A nanobody against the helical face of a Bradyrhizobium DUF904 protein

The surface this nanobody covered was a mostly helical face of a DUF904 domain-containing protein from Bradyrhizobium. Leucines, alanines and an isoleucine formed a hydrophobic strip, with an asparagine partway along it and charged side chains around the edges. All structures and binding effects described here came from computation, and none was measured.

Target sequence: MYKDAIIDELRQIELDVVEGEKRLAELEALLINLKRLNEDTAKVHAELEVMRKNQLDREQNRQRLLSLLHP

Starting nanobody: EVQVVESGGGLVQPGGSLRLSCAASGFPPSTIIVLIAWYRQAPGNQHERVAIIASIGMAVYRDSVKGRFTISRDNAKNTGYLQMNSLKSEDTAVYYCATALSPRDIINDEKDYWGQGTQVTVSS

A model of the two together, with the target as the first chain:
């Protein structure tokens, strides 16, 4: 019961990590495009900072869940 | 067949509003359009990028339209929108919708599919 709930949560966090990697790649590409065109990048930089922090939190949560399965 | 079709153009007075739509169809199910963009071109001018919106909903605008135009998208319908408020005569142009399907297309400023354009005319 408890272990099965952790495994289910781990499966979800793994999907969220992959999705987060894809969204980061999209915005990183947009940043490169804006720099090349000499356009304002402040909004994209601010959003990337938020997204990278959220991705780090997802990775940390994944590690927390793994440690619960293998104490 | 993949199609991108713009609609919502027309004739308005200065200070008026229009809402443009960009309907993309014919993509395989589960296709994600990573970027939807609006461009415009007035006679005698080069076309220019007006606004873009990423799949996460983050938007970037040309300085001359900031605060007046709002880009949005409905990912479930593969449809983009451009709400144009406080229109000025310099906004008169043919407006084109374009889509990108990958981060590489974004980097290279390449758009996979373009519409045929919709005329916006701002005149007294």
């Amino acid at each position: 019961m408890y272990k099965d709930a952790i495994i289910d949560e781990l499966r979800q966090i793994e999907l969220d990590v992959v999705e987060g990697e894809k969204r980061l790649a999209e915005l990183e590409a947009l940043l490169i495009n804006l720099k090349r065109l000499n356009e304002d990048t402040a909004k994209v930089h601010a959003e990337l900072e938020v997204m990278r922090k959220n991705q780090l939190d997802r990775e940390q949560n994944r590690q927390r869940l793994l440690s619960l399965l293998h104490p | 067949e993949v199609q991108v079709v713009e609609s919502g153009g027309g004739l308005v007075q200065p200070g008026g509003s229009l809402r443009l739509s960009c309907a993309a169809s014919g993509f395989p199910p589960s296709t994600i359009i990573v970027l939807i963009a609006w461009y415009r071109q007035a006679p005698g001018n080069q076309h220019e990028r007006v606004a873009i919106i990423a799949s996460i909903g983050m938007a970037v605008y040309r300085d001359s339209v900031k605060g007046r135009f709002t880009i949005s998208r409905d990912n479930a319908k593969n449809t983009g929108y451009l709400q144009m408020n406080s229109l000025k005569s310099e906004d008169t142009a043919v407006y084109y919708c374009a889509t990108a399907l990958s981060p590489r297309d974004i980097i290279n400023d390449e758009k996979d599919y373009w519409g045929q354009g919709t005329q916006v005319t701002v005149s007294s």

Numbering is sequential along each chain and follows no antibody scheme. In the starting model, the binder's CDR2 laid I56, M58 and V60 against the target, while S55 hydrogen bonded to target E26 and A59 made a backbone hydrogen bond to target K43. CDR3 contributed P103, I106 and I107, and V34 of CDR1 rested on target E26. Framework residue R49 hydrogen bonded to target N33 and formed a salt bridge with target E39. Every swap below was made in the binder, and each mutant was compared with the parent sequence, meaning the best design up to that point.

The first mutant combined V60I in CDR2 with P103M in CDR3, and the modelled interaction got weaker. V60 had touched target L34, and P103 had sat against target A25 and E26. The mutant could not be placed reliably, so its contacts were unknown. Extra bulk or the loss of proline's stiffness may have been responsible.

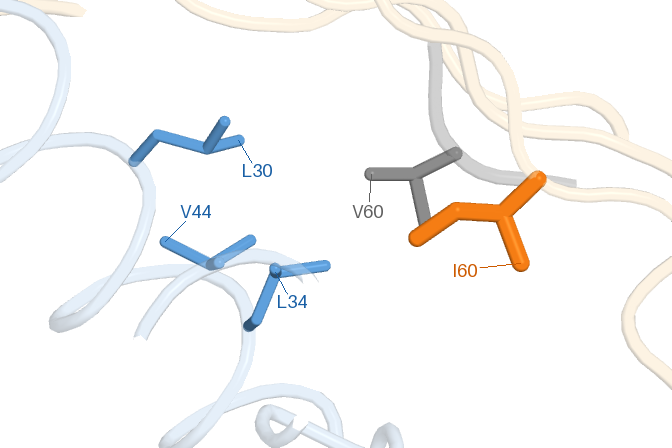
The V60I site near target L30, L34 and V44, with the old side chain in gray, the new one in orange and target residues in blue. These views use one predicted model apiece and draw its polar contacts as dashes; the text goes by what most predictions agree on, which may be fewer bonds.

I56V, in CDR2, was predicted to be harmless. Isoleucine had reached target R23, L27 and E47, and valine, one carbon smaller, kept R23 and L27. The contact with E47 therefore seemed to be worth little. With nothing gained, the parent sequence kept its isoleucine.

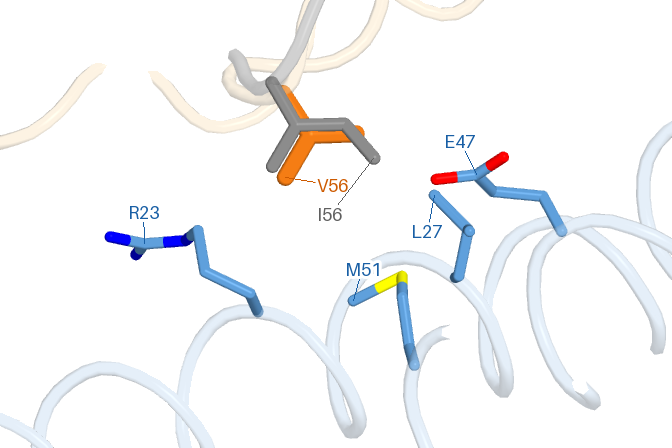
I56V beside target R23, L27, E47 and M51.

Pairing I106L with N108G in CDR3 had a negative predicted effect. I106 had lain across target A29 and L30 and made a backbone hydrogen bond to N33, whereas N108 only grazed target R36. No trustworthy pose emerged. A reshaped side chain and a floppier loop were both plausible causes.

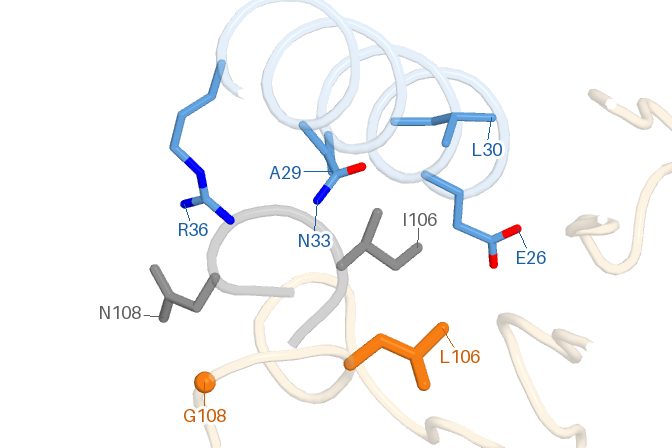
I106L and N108G laid onto the parent's pose, near target A29, L30, N33 and R36.

With I106T alone, the nanobody was far less likely to bind, by the model, and had no dependable placement. Threonine branches like isoleucine but is shorter and carries a hydroxyl, which probably made it a poor cover for the hydrophobic patch at target A29 and L30.

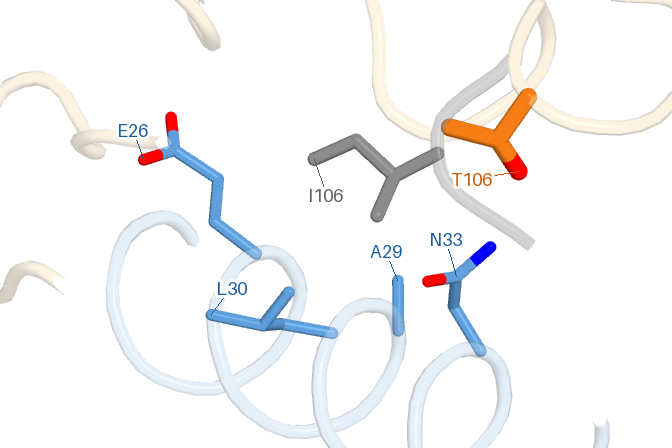
I106T superimposed on the parent's pose, with target E26, A29, L30 and N33.

The swap I32R, in the binder's CDR1, made the modelled interaction stronger. Isoleucine had only brushed target R23. Arginine formed salt bridges with target E19 and E26 and also leaned against E26. It brought a positive charge close to target R23, but the two acidic partners apparently outweighed that repulsion. This mutant became the parent sequence.

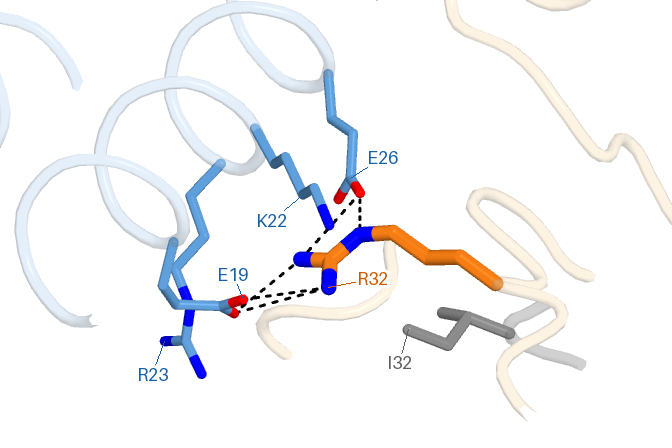
Binder I32R among target E19, K22, R23 and E26.

V34K in CDR1 together with I107Y in CDR3 was predicted to be very harmful. V34 had rested on target E26, while I107 had fitted against target A29 and I32 and made a backbone hydrogen bond to R36. The model found no convincing arrangement for the mutant. Both replacements were larger, and either could have crowded its site.

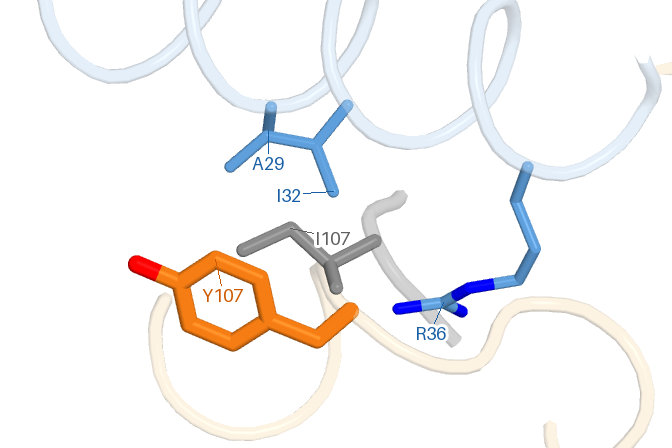
The I107Y site with target A29, I32 and R36.

When M58I in CDR2 was combined with I106N, the modelled interaction got much weaker. The flexible methionine had stretched across target L27, K43, V44 and E47, a reach that isoleucine might not match. Asparagine put a polar amide where I106 had covered target A29 and L30. The pose was uncertain, and the two effects could not be separated.

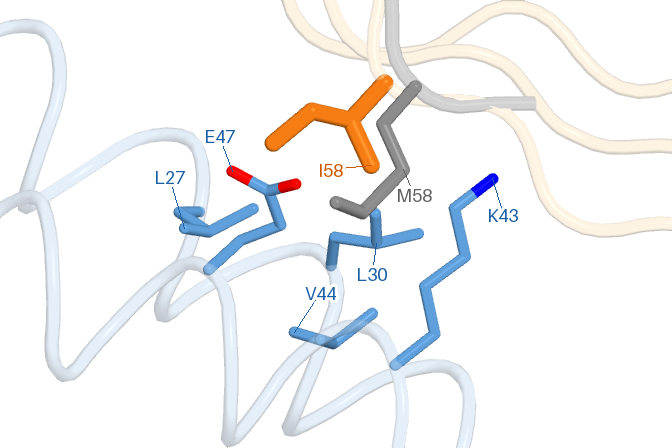
The M58I site with target L27, L30, K43, V44 and E47.

For I107L by itself, the predicted effect was strongly negative. Leucine is about as large and hydrophobic as isoleucine but branches one carbon farther from the backbone. No reliable pose was obtained, which suggested that the fit against target A29 and I32, or the loop shape behind the bond to target R36, depended on isoleucine's geometry.

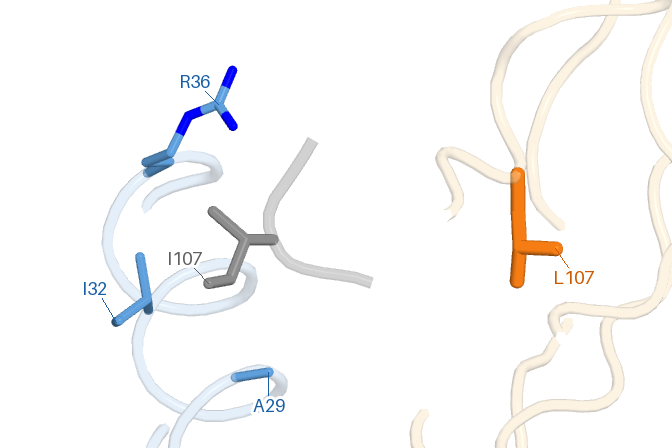
I107L laid onto the parent's pose, beside target A29, I32 and R36.

A mutant carrying R32G and I56L was much less likely to bind, by the model. Glycine gave up the salt bridges to target E19 and E26 and made no lasting contact. Leucine kept target R23 but lost L27 and E47. Farther away, binder P103 came off target E26 and binder I106 came off target L30. Both sites lost contacts, so neither swap could take all the blame.

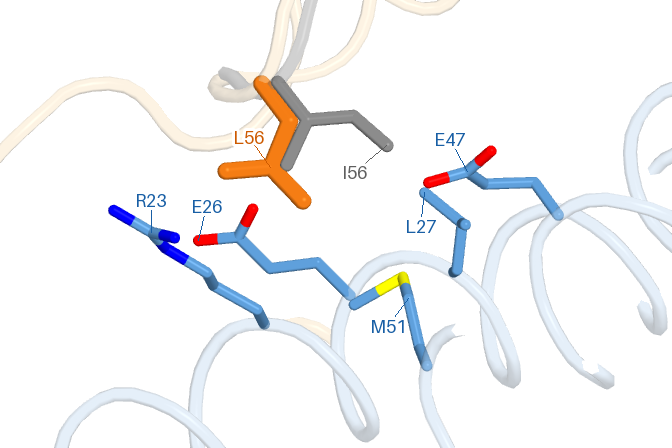
The I56L site with target R23, E26, L27, E47 and M51.

S55N in CDR2 plus N108Y in CDR3 weakened the modelled interaction sharply and left the binding position unresolved. The small serine had hydrogen bonded to target E26, and asparagine may have been too long to do the same. Alternatively, a tyrosine ring may not have fitted where N108 had skimmed target R36.

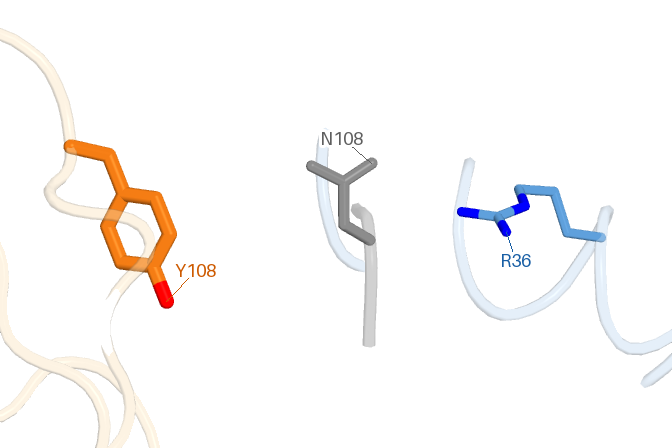
N108Y overlaid on the parent's pose, next to target R36.

Tried alone on the R32 parent, I106L was predicted to be very harmful, and the complex could not be modelled with confidence. Leucine was thus costly even without the earlier N108G. As at position 107, the likely lesson was that packing on target A29 and L30 called for a particular shape as well as hydrophobicity.

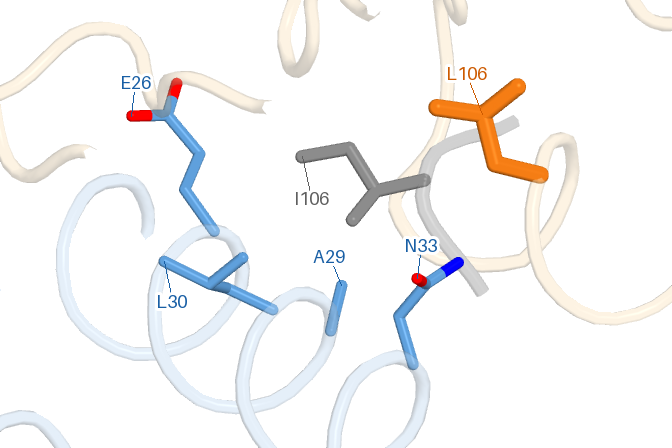
I106L with target E26, A29, L30 and N33.

A54L, in CDR2, made the modelled interaction much stronger. Alanine had made no consistent contact, whereas leucine reached target E26, L27 and L30, probably filling a gap over the hydrophobic strip. Binder R32 and P103 stopped packing against target E26, and R32 came near the like charge of target K22, but any cost was evidently outweighed. L54 joined R32 in the parent sequence.

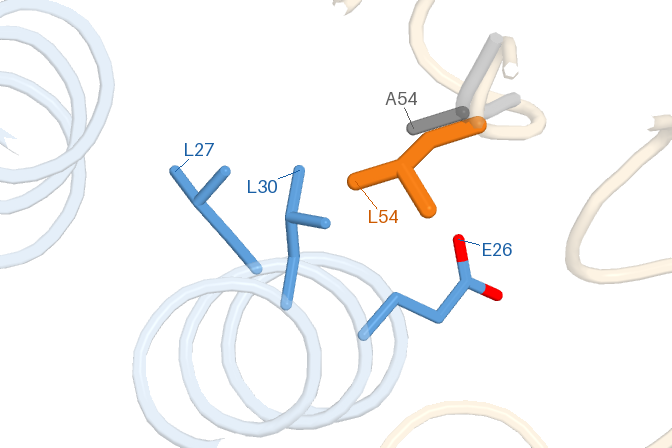
A54L facing target E26, L27 and L30.

I106L was then made on this new parent, and the predicted effect was negative. Here isoleucine had contacted target E26, A29 and L30. Leucine kept A29, L30 and the backbone hydrogen bond to N33, but traded E26 for packing against N33. Binder S55 gained a backbone hydrogen bond to target E26, and binder D109 gained a hydrogen bond to target N33. These contacts did not readily explain the decline.

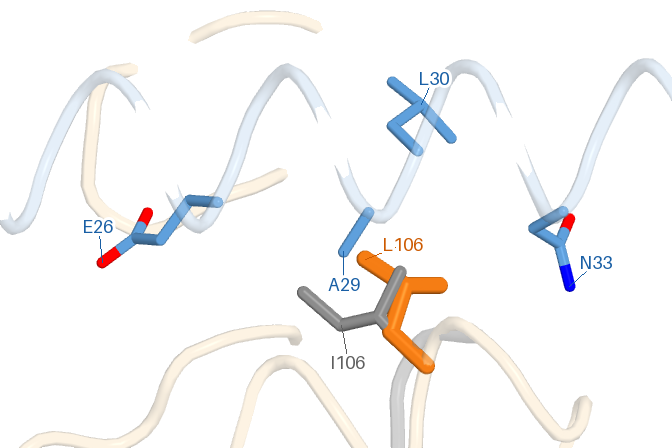
I106L in the L54 background, with target E26, A29, L30 and N33.

The I56Q mutant was far less likely to bind, according to the model. Isoleucine had been lying against target R23 and L27, and with glutamine no credible pose remained. A longer side chain ending in an amide may have been hard to accommodate beside that leucine.

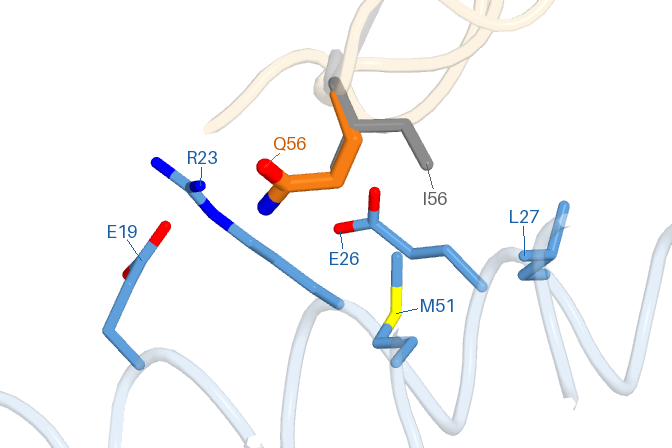
I56Q laid onto the parent's pose, near target E19, R23, E26, L27 and M51.

Binder V34R had a strongly negative predicted effect. Valine had sat against target E26, so a salt bridge might have seemed within reach, yet the mutant could not be positioned with any certainty. Arginine was probably too large for the spot, and it added positive charge near binder R32. The earlier mutant containing V34K was consistent with that reading.

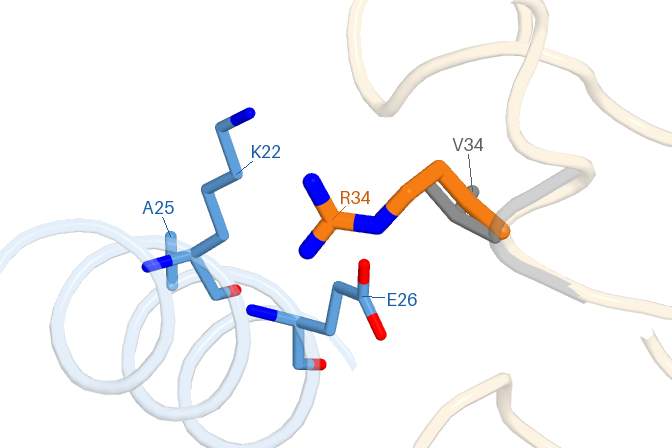
Binder V34R superimposed on the parent's pose, with target K22, A25 and E26.

Making I106N and I107L together left the modelled interaction much weaker. The two isoleucines had covered target E26, A29, L30 and I32, with backbone hydrogen bonds to N33 and R36. The mutant had no reliable pose, in keeping with the sensitivity both positions had shown to single swaps.

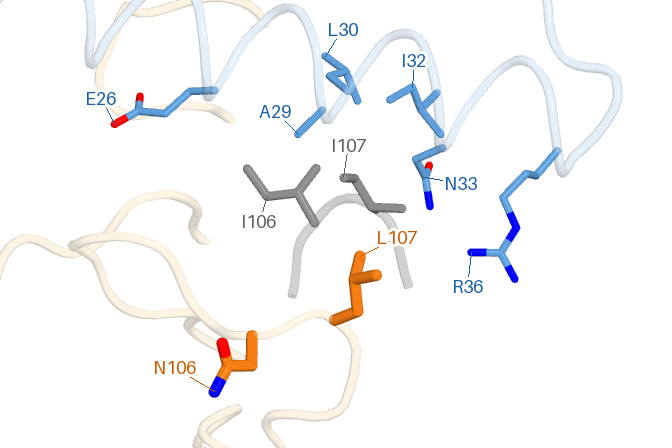
I106N and I107L overlaid on the parent's pose, with target A29, L30, I32, N33 and R36.

I56S in CDR2 combined with D105R in CDR3 was predicted to be helpful. Serine kept target R23 and let go of L27, while position 105 had no stable target contact before or after. Elsewhere, binder I52 gained target L30, M58 exchanged target L27 for V44, and D109 hydrogen bonded to target N33. A small serine may have let the interface settle differently, or the charge reversal may have acted at a distance, but neither swap was tested alone. Both were carried forward.

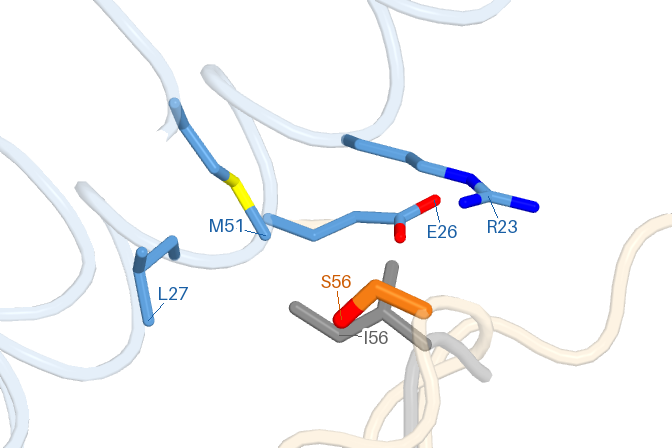
The I56S site with target R23, E26, L27 and M51.

The best design overall carried I32R, A54L, I56S and D105R. By the model it was far more likely to bind than the starting nanobody, and its interface was predicted with confidence.

Final sequence: EVQVVESGGGLVQPGGSLRLSCAASGFPPSTRIVLIAWYRQAPGNQHERVAIILSSGMAVYRDSVKGRFTISRDNAKNTGYLQMNSLKSEDTAVYYCATALSPRRIINDEKDYWGQGTQVTVSS

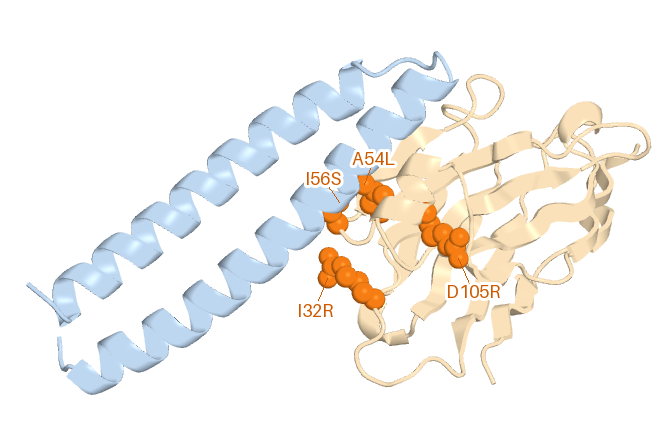
The whole final complex, with the target in pale blue, the binder in pale orange and the side chains that differ from the start as orange spheres.

Taken together, the predictions favored a binder that covered the target's hydrophobic strip with closely fitting aliphatic side chains: leucine at 54 over target L27 and L30, and isoleucines at 106 and 107 over target A29, L30 and I32. At the charged edge they favored arginine at binder position 32, within reach of target E19 and E26. The best model also retained S55 against target E26, R49 against target N33 and E39, and M58 across target K43, V44 and E47, although none of these was varied alone. Position 56 accepted isoleucine or valine, and serine in the company of D105R.

The predictions argued against glutamine at binder position 56, a long basic residue in place of V34, and polar side chains at 106. They also disfavored leucine at either 106 or 107, where even that conservative swap was predicted to be harmful.